# Designing a minibinder for an actinomycete ADP-ribose pyrophosphatase

The surface covered by this binder spans several strands, neighbouring loops and a helix of an ADP-ribose pyrophosphatase from Actinomycetes. It mixes hydrophobic side chains with arginines and glutamates. Nothing here was measured: every structure and every outcome was computed.

Target sequence: MSADEPRWRWLSTREVHRGRVRIDADEVELPGGARTVYEVDRSAPFSVSTLVVLGGDVVLARQYRYPIDRWILDLPGGAGDPGEAPADAARRELEEELGLVADELTPLHVFAMNPGRSVWKTHVFLATAVRRGHAATDDPAEQVRSVRLPLAELDRLIAEGEILDSALLVARTMAAAKGLLPPVGI

Starting binder, 63 residues: KRKVSLLDLVTFYYLKKSDDDPFVDSDDFDIEEYYEDGKRYLKERYGDDYDESDLLDFLESLK

Folding the sequences together gives this model.
Amino acid sequence: MSADEPRWRWLSTREVHRGRVRIDADEVELPGGARTVYEVDRSAPFSVSTLVVLGGDVVLARQYRYPIDRWILDLPGGAGDPGEAPADAARRELEEELGLVADELTPLHVFAMNPGRSVWKTHVFLATAVRRGHAATDDPAEQVRSVRLPLAELDRLIAEGEILDSALLVARTMAAAKGLLPPVGI
Amino acid sequence: KRKVSLLDLVTFYYLKKSDDDPFVDSDDFDIEEYYEDGKRYLKERYGDDYDESDLLDFLESLK
Repeated sequence: MSADEPRWRWLSTREVHRGRVRIDADEVELPGGARTVYEVDRSAPFSVSTLVVLGGDVVLARQYRYPIDRWILDLPGGAGDPGEAPADAARRELEEELGLVADELTPLHVFAMNPGRSVWKTHVFLATAVRRGHAATDDPAEQVRSVRLPLAELDRLIAEGEILDSALLVARTMAAAKGLLPPVGI
Repeated sequence: KRKVSLLDLVTFYYLKKSDDDPFVDSDDFDIEEYYEDGKRYLKERYGDDYDESDLLDFLESLK
């Protein structure tokens, strides 16, 4: 009998910071009655990421990530807007960042990137039929280039520890697990 | 001198191969052209603090 996984009780919320991120302080009651403050990131309702396949290759984003001071390969994506469907956000972000239009999106997975701090989940999609779009960002903070490379080369980068983006690892894993792409290493 | 990462070498190669356009797939591999462009690419990331032999060794492995 498992009666001993009680939830914590929400008591109140206070906004601590609002800028590019929103940080709240929640007062909560633990099992047993103790109270504490938990800082929570409520910056977005969800995020999206899309793994693009083109002619047996993948198309990735090359981005500079200021907080870790690195140029990385990751997936096109970003925060959804309130009330926006995740698939619509994924199409929007794909066109804005890489100038690509996906005719179909296949849901791969939904995961919590940082559940110890953040409230939202990331919706990961597969796109296998893309064409040129019209939109491209001119925002200097969103300096994004597309990199098309063979799936085997992505797998090599993964094996060598060169991929830092969690959504990219999730997408590759889930596409293989679902039989939508070959197993990793082929 | 810093060792050039596999990520930077692979990224450079595929960016140049596609001419920054995912719908372009050039089969031309002029190693001298790739070497000269690769030096410019890596200088933007490493300054003068990298060993050009890392680039050359990588490009030679693709022949």

The binder began with its first helix lying along this surface, the following loop extending the contact, and its second helix close by. Each variant was built on the best design so far and compared with it. Swaps came in pairs, so an outcome belongs to both.

1. The first variant changed aspartate 20 to glutamate and phenylalanine 23 to leucine, both in the binder's loop. Asp20 had formed a salt bridge with the target's Arg145, while Phe23 lay against its Leu54, Leu100, Arg131 and Arg132. Due to these swaps, the predicted interaction was undermined, and both were dropped. The glutamate kept the bridge, but the leucine lost Leu54 and Arg131, suggesting that it filled the site less fully than a ring.

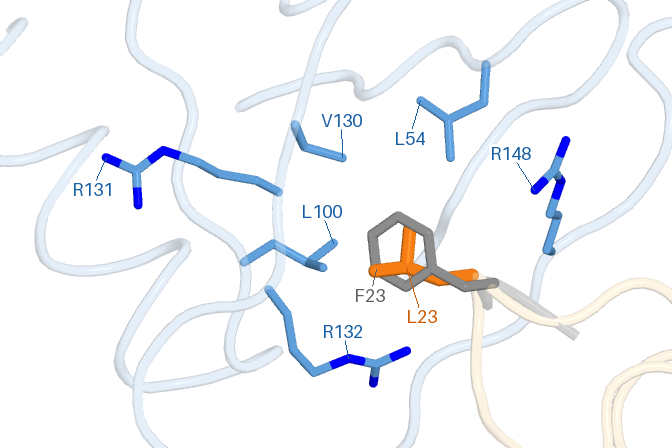
Phenylalanine 23 to leucine near the target's Leu54, Leu100, Arg131 and Arg132, with the old side chain gray, the new one orange and target residues blue. Here and below, any dashes link polar atoms that lie close in one sampled model; a bond that most other predictions lack is treated as absent in the text.

2. Next came serine 5 to glutamate and tyrosine 14 to phenylalanine. Ser5, just before the first helix, had grazed the target's Glu162; Tyr14, within that helix, rested on its Leu149, Pro150 and Glu153. According to the prediction, the binder became far worse at holding the target, and the pair was discarded. No reliable pose emerged, so repulsion from Glu162 and loss of the tyrosine hydroxyl remained only possible causes.

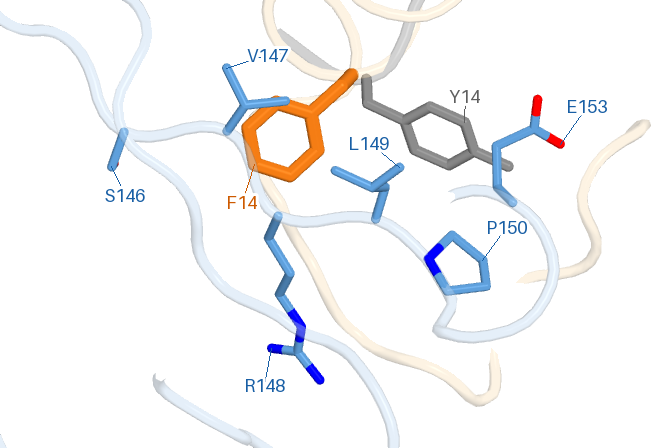
Tyrosine 14 to phenylalanine, overlaid on the earlier design's pose, near the target's Leu149, Pro150 and Glu153.

3. This variant changed leucine 7 to valine and arginine 45 to glutamine. Leu7, in the first helix, had contacted the target's Leu73, Leu157 and Glu162; Arg45, in the second, sat near its positively charged Arg62 and Arg145. Predicted affinity improved, making this the best design so far. Val7 kept the leucine's partners and added a backbone hydrogen bond to Glu162. Gln45 hydrogen-bonded to Arg62 and leaned on the target's Trp71. Relief of charge repulsion probably helped, though the valine may have contributed too.

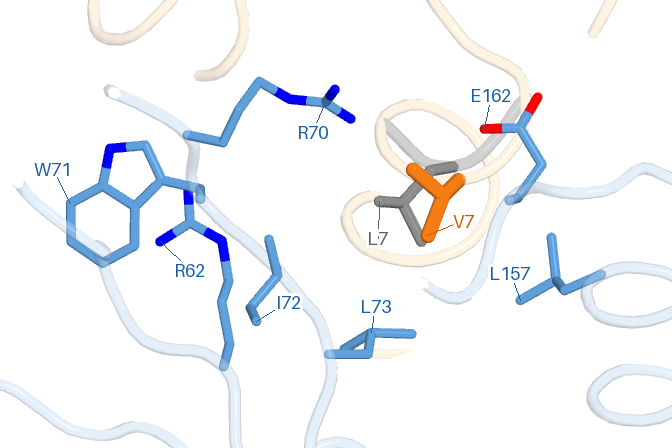
Leucine 7 to valine beside the target's Leu73, Leu157 and Glu162.

4. Proline 22 to leucine was paired with tyrosine 41 to tryptophan. In the loop, Pro22 had touched the target's Val59 and Ser146 and made a backbone hydrogen bond to its Arg148. In the second helix, Tyr41 lay against the target's Arg62 and hydrogen-bonded to it. The swaps undermined the modelled interaction and were not kept. Leu22 retained the proline's contacts and added the target's Leu100, but Trp41 lost the hydrogen bond. That loss, or a loop made floppier without proline, could explain the result.

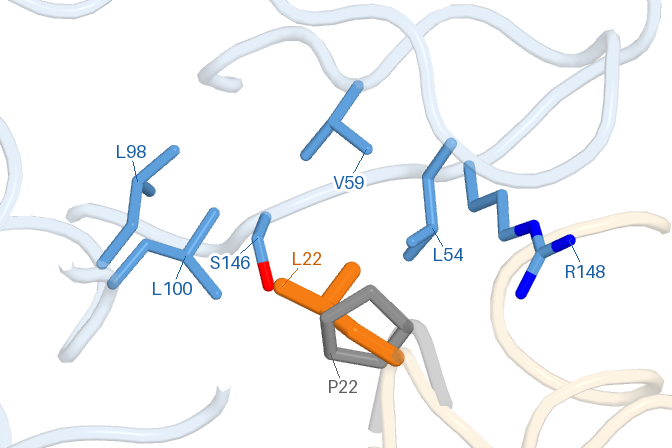
Proline 22 to leucine among the target's Val59, Leu100, Ser146 and Arg148.

5. In the first helix, the swaps were aspartate 8 to methionine and leucine 15 to tyrosine. Asp8 had only brushed the target's Trp71 in this model, while Leu15 met its Arg145 and Val147. The binder was predicted to hold the target far less well, so neither stayed. Met8 found no stable partner, and Tyr15 hydrogen-bonded to Arg145 but left Val147. Removing an acid near the target's arginines may have hurt, as may the bulkier ring.

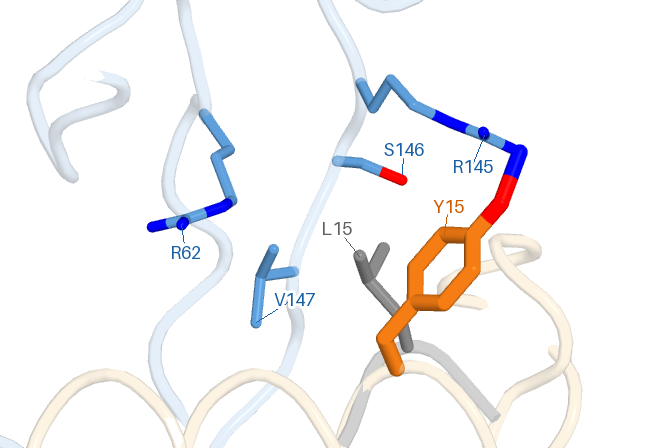
Leucine 15 to tyrosine near the target's Arg145 and Val147.

6. Serine 5 to alanine came with aspartate 20 to glycine. Ser5 had been at the fringe of the target's Glu162, and Asp20 was bridged to its Arg145. Computed affinity rose, and this became the best design so far. Ala5 still only grazed Glu162, while Gly20 gave up the bridge and just reached the target's Ser146. The contacts did not explain the gain; perhaps glycine let the loop turn more easily.

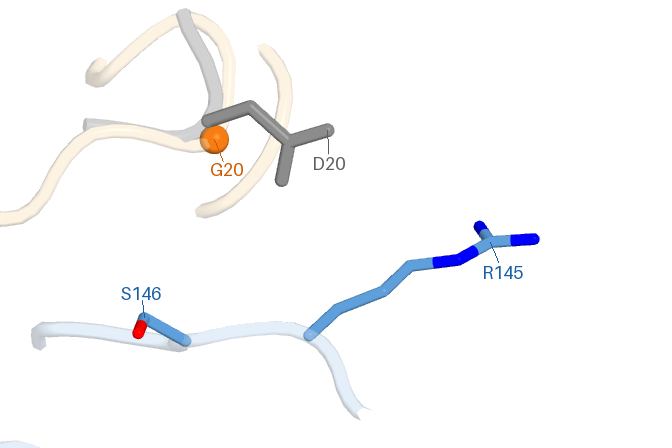
Aspartate 20 to glycine beside the target's Arg145 and Ser146.

7. The next swaps were leucine 6 to tryptophan and tyrosine 41 to glutamate. Leu6, in the first helix, had nestled among the target's Arg156, Leu157, Glu160 and Glu162; Tyr41 now only skimmed its Arg62 and Arg145. Due to this pair, the computed interaction weakened, and it was set aside. Trp6 kept Arg156 and hydrogen-bonded to the target's Glu153, but lost the rest, apparently fitting this spot poorly. Glu41 made no lasting contact.

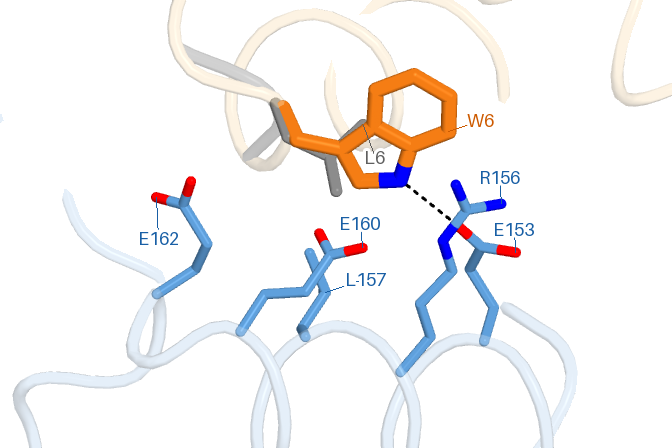
Leucine 6 to tryptophan near the target's Glu153, Arg156, Leu157, Glu160 and Glu162.

8. Here the changes were phenylalanine 23 to glutamate and glutamine 45 to glutamate. Phe23 had occupied the site around the target's Leu54 and Leu100, and Gln45 lightly touched its Arg62 and Trp71. According to the prediction, the variant was much worse at holding the target, and it was abandoned. Glu23 merely grazed the target's Arg132, and Glu45 its Arg70. Nearby arginines apparently could not compensate for the lost hydrophobic packing.

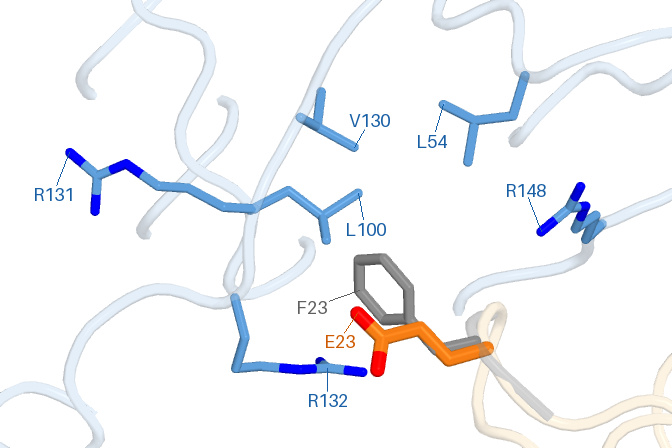
Phenylalanine 23 to glutamate near the target's Leu54, Leu100 and Arg132.

9. Tyrosine 14 to glutamine accompanied phenylalanine 23 to tryptophan. Tyr14 had covered the target's Leu149, Pro150 and Glu153, and Phe23 its Leu54, Leu100, Arg131 and Arg132. Predicted affinity was left about as it was, and the swaps were not adopted. Gln14 retained only Leu149, whereas Trp23 kept all the phenylalanine's partners and added the target's Val130. A gain may have offset a loss, or both swaps may have been neutral.

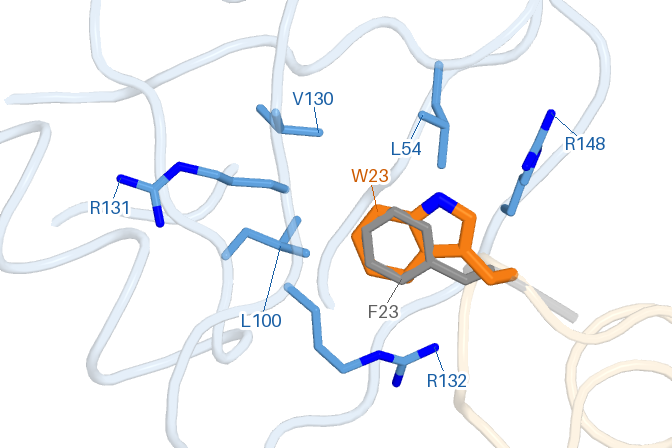
Phenylalanine 23 to tryptophan among the target's Leu54, Leu100, Val130, Arg131 and Arg132.

10. This variant changed leucine 6 to isoleucine and aspartate 21 to leucine. Leu6 had touched the target's Arg156, Leu157, Glu160 and Glu162, while Asp21, in the loop, formed a salt bridge with its Arg132. The modelled interaction was severely undermined, and both swaps were rejected. Ile6 kept only Glu162, and Leu21 lost the bridge, scarcely reaching the target's Ser146. Isoleucine branches closer to the backbone than leucine, so shape, charge or both may have mattered.

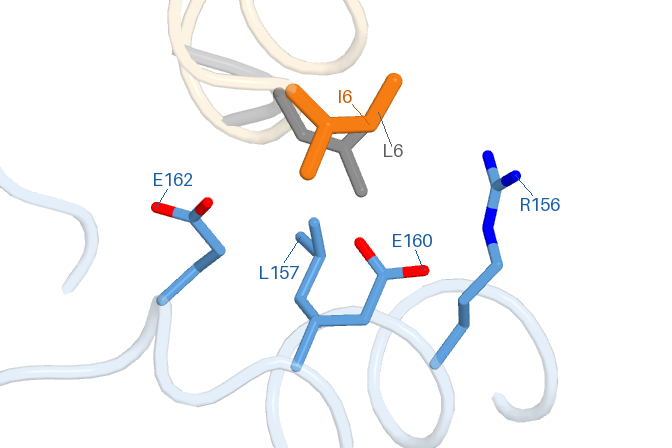
Leucine 6 to isoleucine beside the target's Arg156, Leu157, Glu160 and Glu162.

11. Valine 7 to lysine was tried with phenylalanine 23 to methionine. Val7 had contacted the target's Leu73, Leu157 and Glu162, and Phe23 sat in its usual site. The prediction made the binder far worse at holding the target, so the pair was dropped. Lys7 hydrogen-bonded to the backbone of the target's Trp71 but lost Leu157 and the backbone bond to Glu162. Met23 lost the target's Leu54 and Arg131. Poorer hydrophobic packing at both positions was a likely cause.

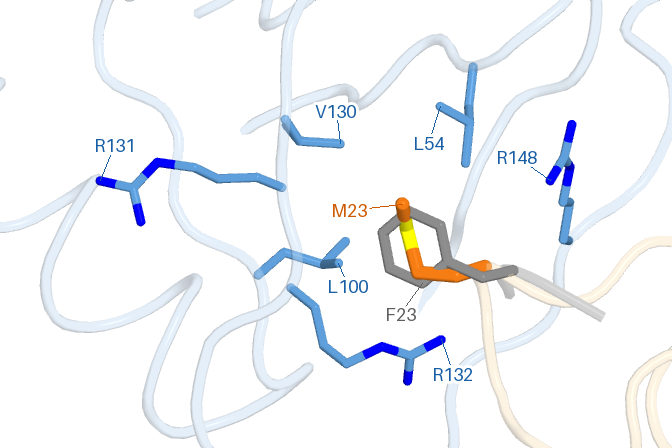
Phenylalanine 23 to methionine near the target's Leu54, Leu100, Arg131 and Arg132.

12. The swaps were valine 24 to alanine, in the loop, and serine 53 to aspartate, in the third helix. Neither old residue had steadily touched the target. Predicted affinity improved, and the variant became the best design so far. The new residues also stayed off the target, so any effect was presumably indirect. Elsewhere, the binder's Thr11 gained the target's Leu73 and Val147, the binder's Leu15 left Val147, and its Asp8 switched salt bridges from the target's Arg62 to Arg70.

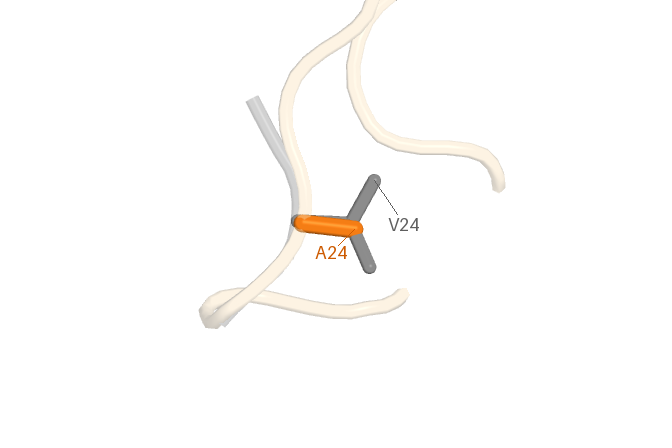
Valine 24 to alanine, with no target residue near enough to be drawn.

13. Next were valine 7 to threonine and glutamate 44 to histidine. Val7 had lain against the target's Leu73, Leu157 and Glu162. Glu44, in the second helix, made a salt bridge with the target's Arg62 and a backbone hydrogen bond to its Trp71. Due to the swaps, the predicted interaction suffered, and they were not retained. Thr7 kept Glu162 but lost both leucines, plausibly because a hydroxyl suits them less than a methyl. His44 had no steady partner, which may also have hurt.

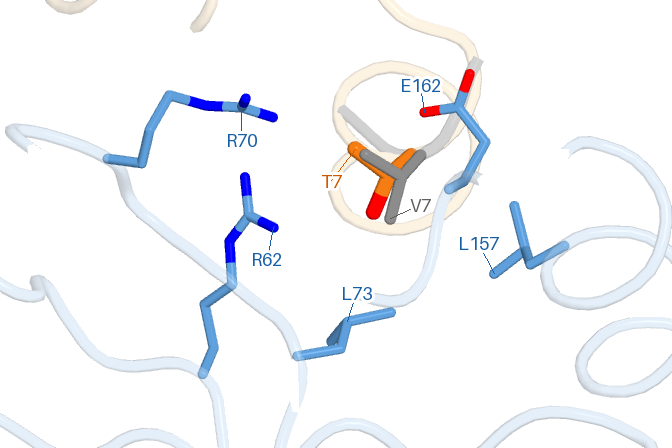
Valine 7 to threonine beside the target's Leu73, Leu157 and Glu162.

14. Serine 18 to asparagine, in the first helix, was combined with glutamate 32 to aspartate, in the second. Neither position had been in regular contact with the target. According to the prediction, the binder held the target about as well as before, and the earlier design stayed. Asn18 just brushed the target's Arg148 and Asp32 remained clear, as might be expected of conservative swaps outside the main interface.

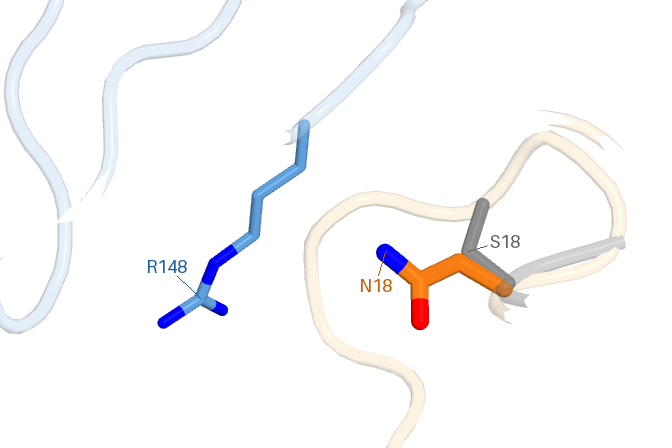
Serine 18 to asparagine near the target's Arg148.

15. Threonine 11 to isoleucine came with phenylalanine 23 to leucine. Thr11, in the first helix, had touched the target's Arg62, Leu73 and Val147, while Phe23 reached its Leu54, Leu100, Arg131 and Arg132. Computed affinity weakened, and the pair was discarded. Ile11 lost Val147, and Leu23 again missed Leu54. The salt bridges of the binder's Asp8 and Glu44 also disappeared, so the larger isoleucine may have shifted the helices' fit.

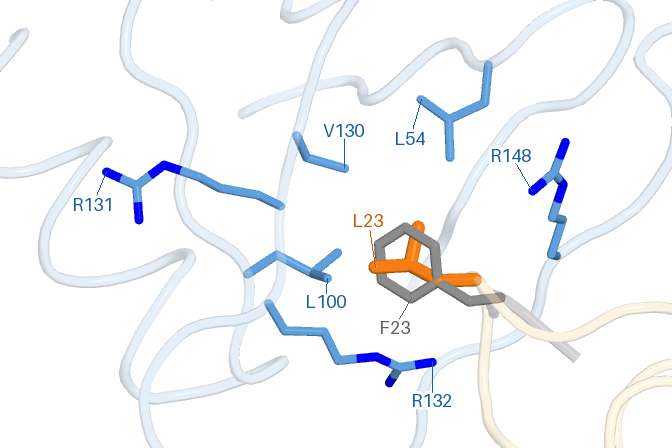
Phenylalanine 23 to leucine among the target's Leu54, Leu100, Arg131 and Arg132.

16. This variant changed phenylalanine 23 to aspartate and tyrosine 41 to asparagine. Phe23 had filled the site by the target's Leu54 and Leu100, and Tyr41 both touched and hydrogen-bonded to its Arg62. The swaps greatly undermined the predicted interaction and were not kept. Neither replacement held a steady contact, probably because short, polar side chains could not reach or cover what the rings had.

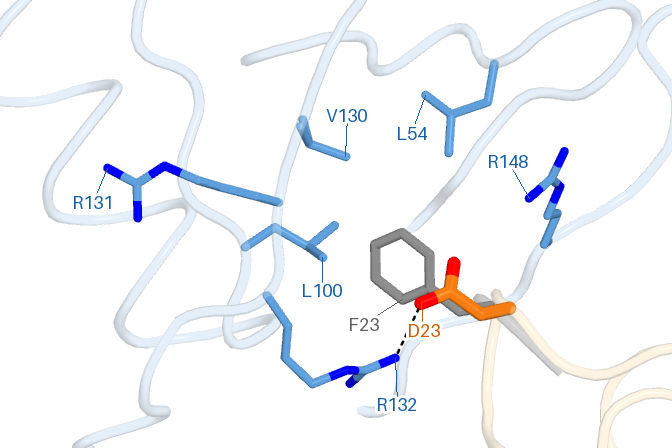
Phenylalanine 23 to aspartate near the target's Leu54, Leu100, Arg131 and Arg132.

The best design overall was variant 12, predicted to bind far better than the start, with a confidently modelled interface. It carried serine 5 to alanine, leucine 7 to valine, aspartate 20 to glycine, valine 24 to alanine, arginine 45 to glutamine and serine 53 to aspartate.

Final sequence: KRKVALVDLVTFYYLKKSDGDPFADSDDFDIEEYYEDGKRYLKEQYGDDYDEDDLLDFLESLK

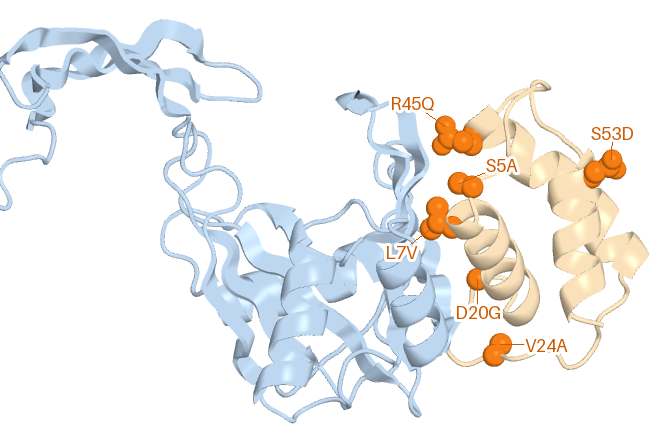
The final complex, with the target pale blue, the binder pale orange and side chains that differ from the start as orange spheres.

Allowing that no swap was tested alone, the predictions favored a large aromatic side chain at binder position 23, against the target's Leu54, Leu100, Arg131 and Arg132. Beside it, they favored Pro22 and an Asp21 bridged to the target's Arg132. On the binder's first helix, they favored Leu6 and a compact, nonpolar Val7 around the target's Leu157, Thr11 against its Leu73 and Val147, Tyr14 over its Leu149 and Pro150, and Leu15 by its Arg145.

Around the target's Arg62, Arg70 and Trp71, the predictions favored acids and hydrogen-bonding groups: the binder's Asp8, Tyr41, Glu44 and Gln45. The features to avoid, by the same predictions, were smaller or acidic residues at binder position 23, polar or charged ones at 7, tryptophan or isoleucine at 6, and a charge of either sign at 45.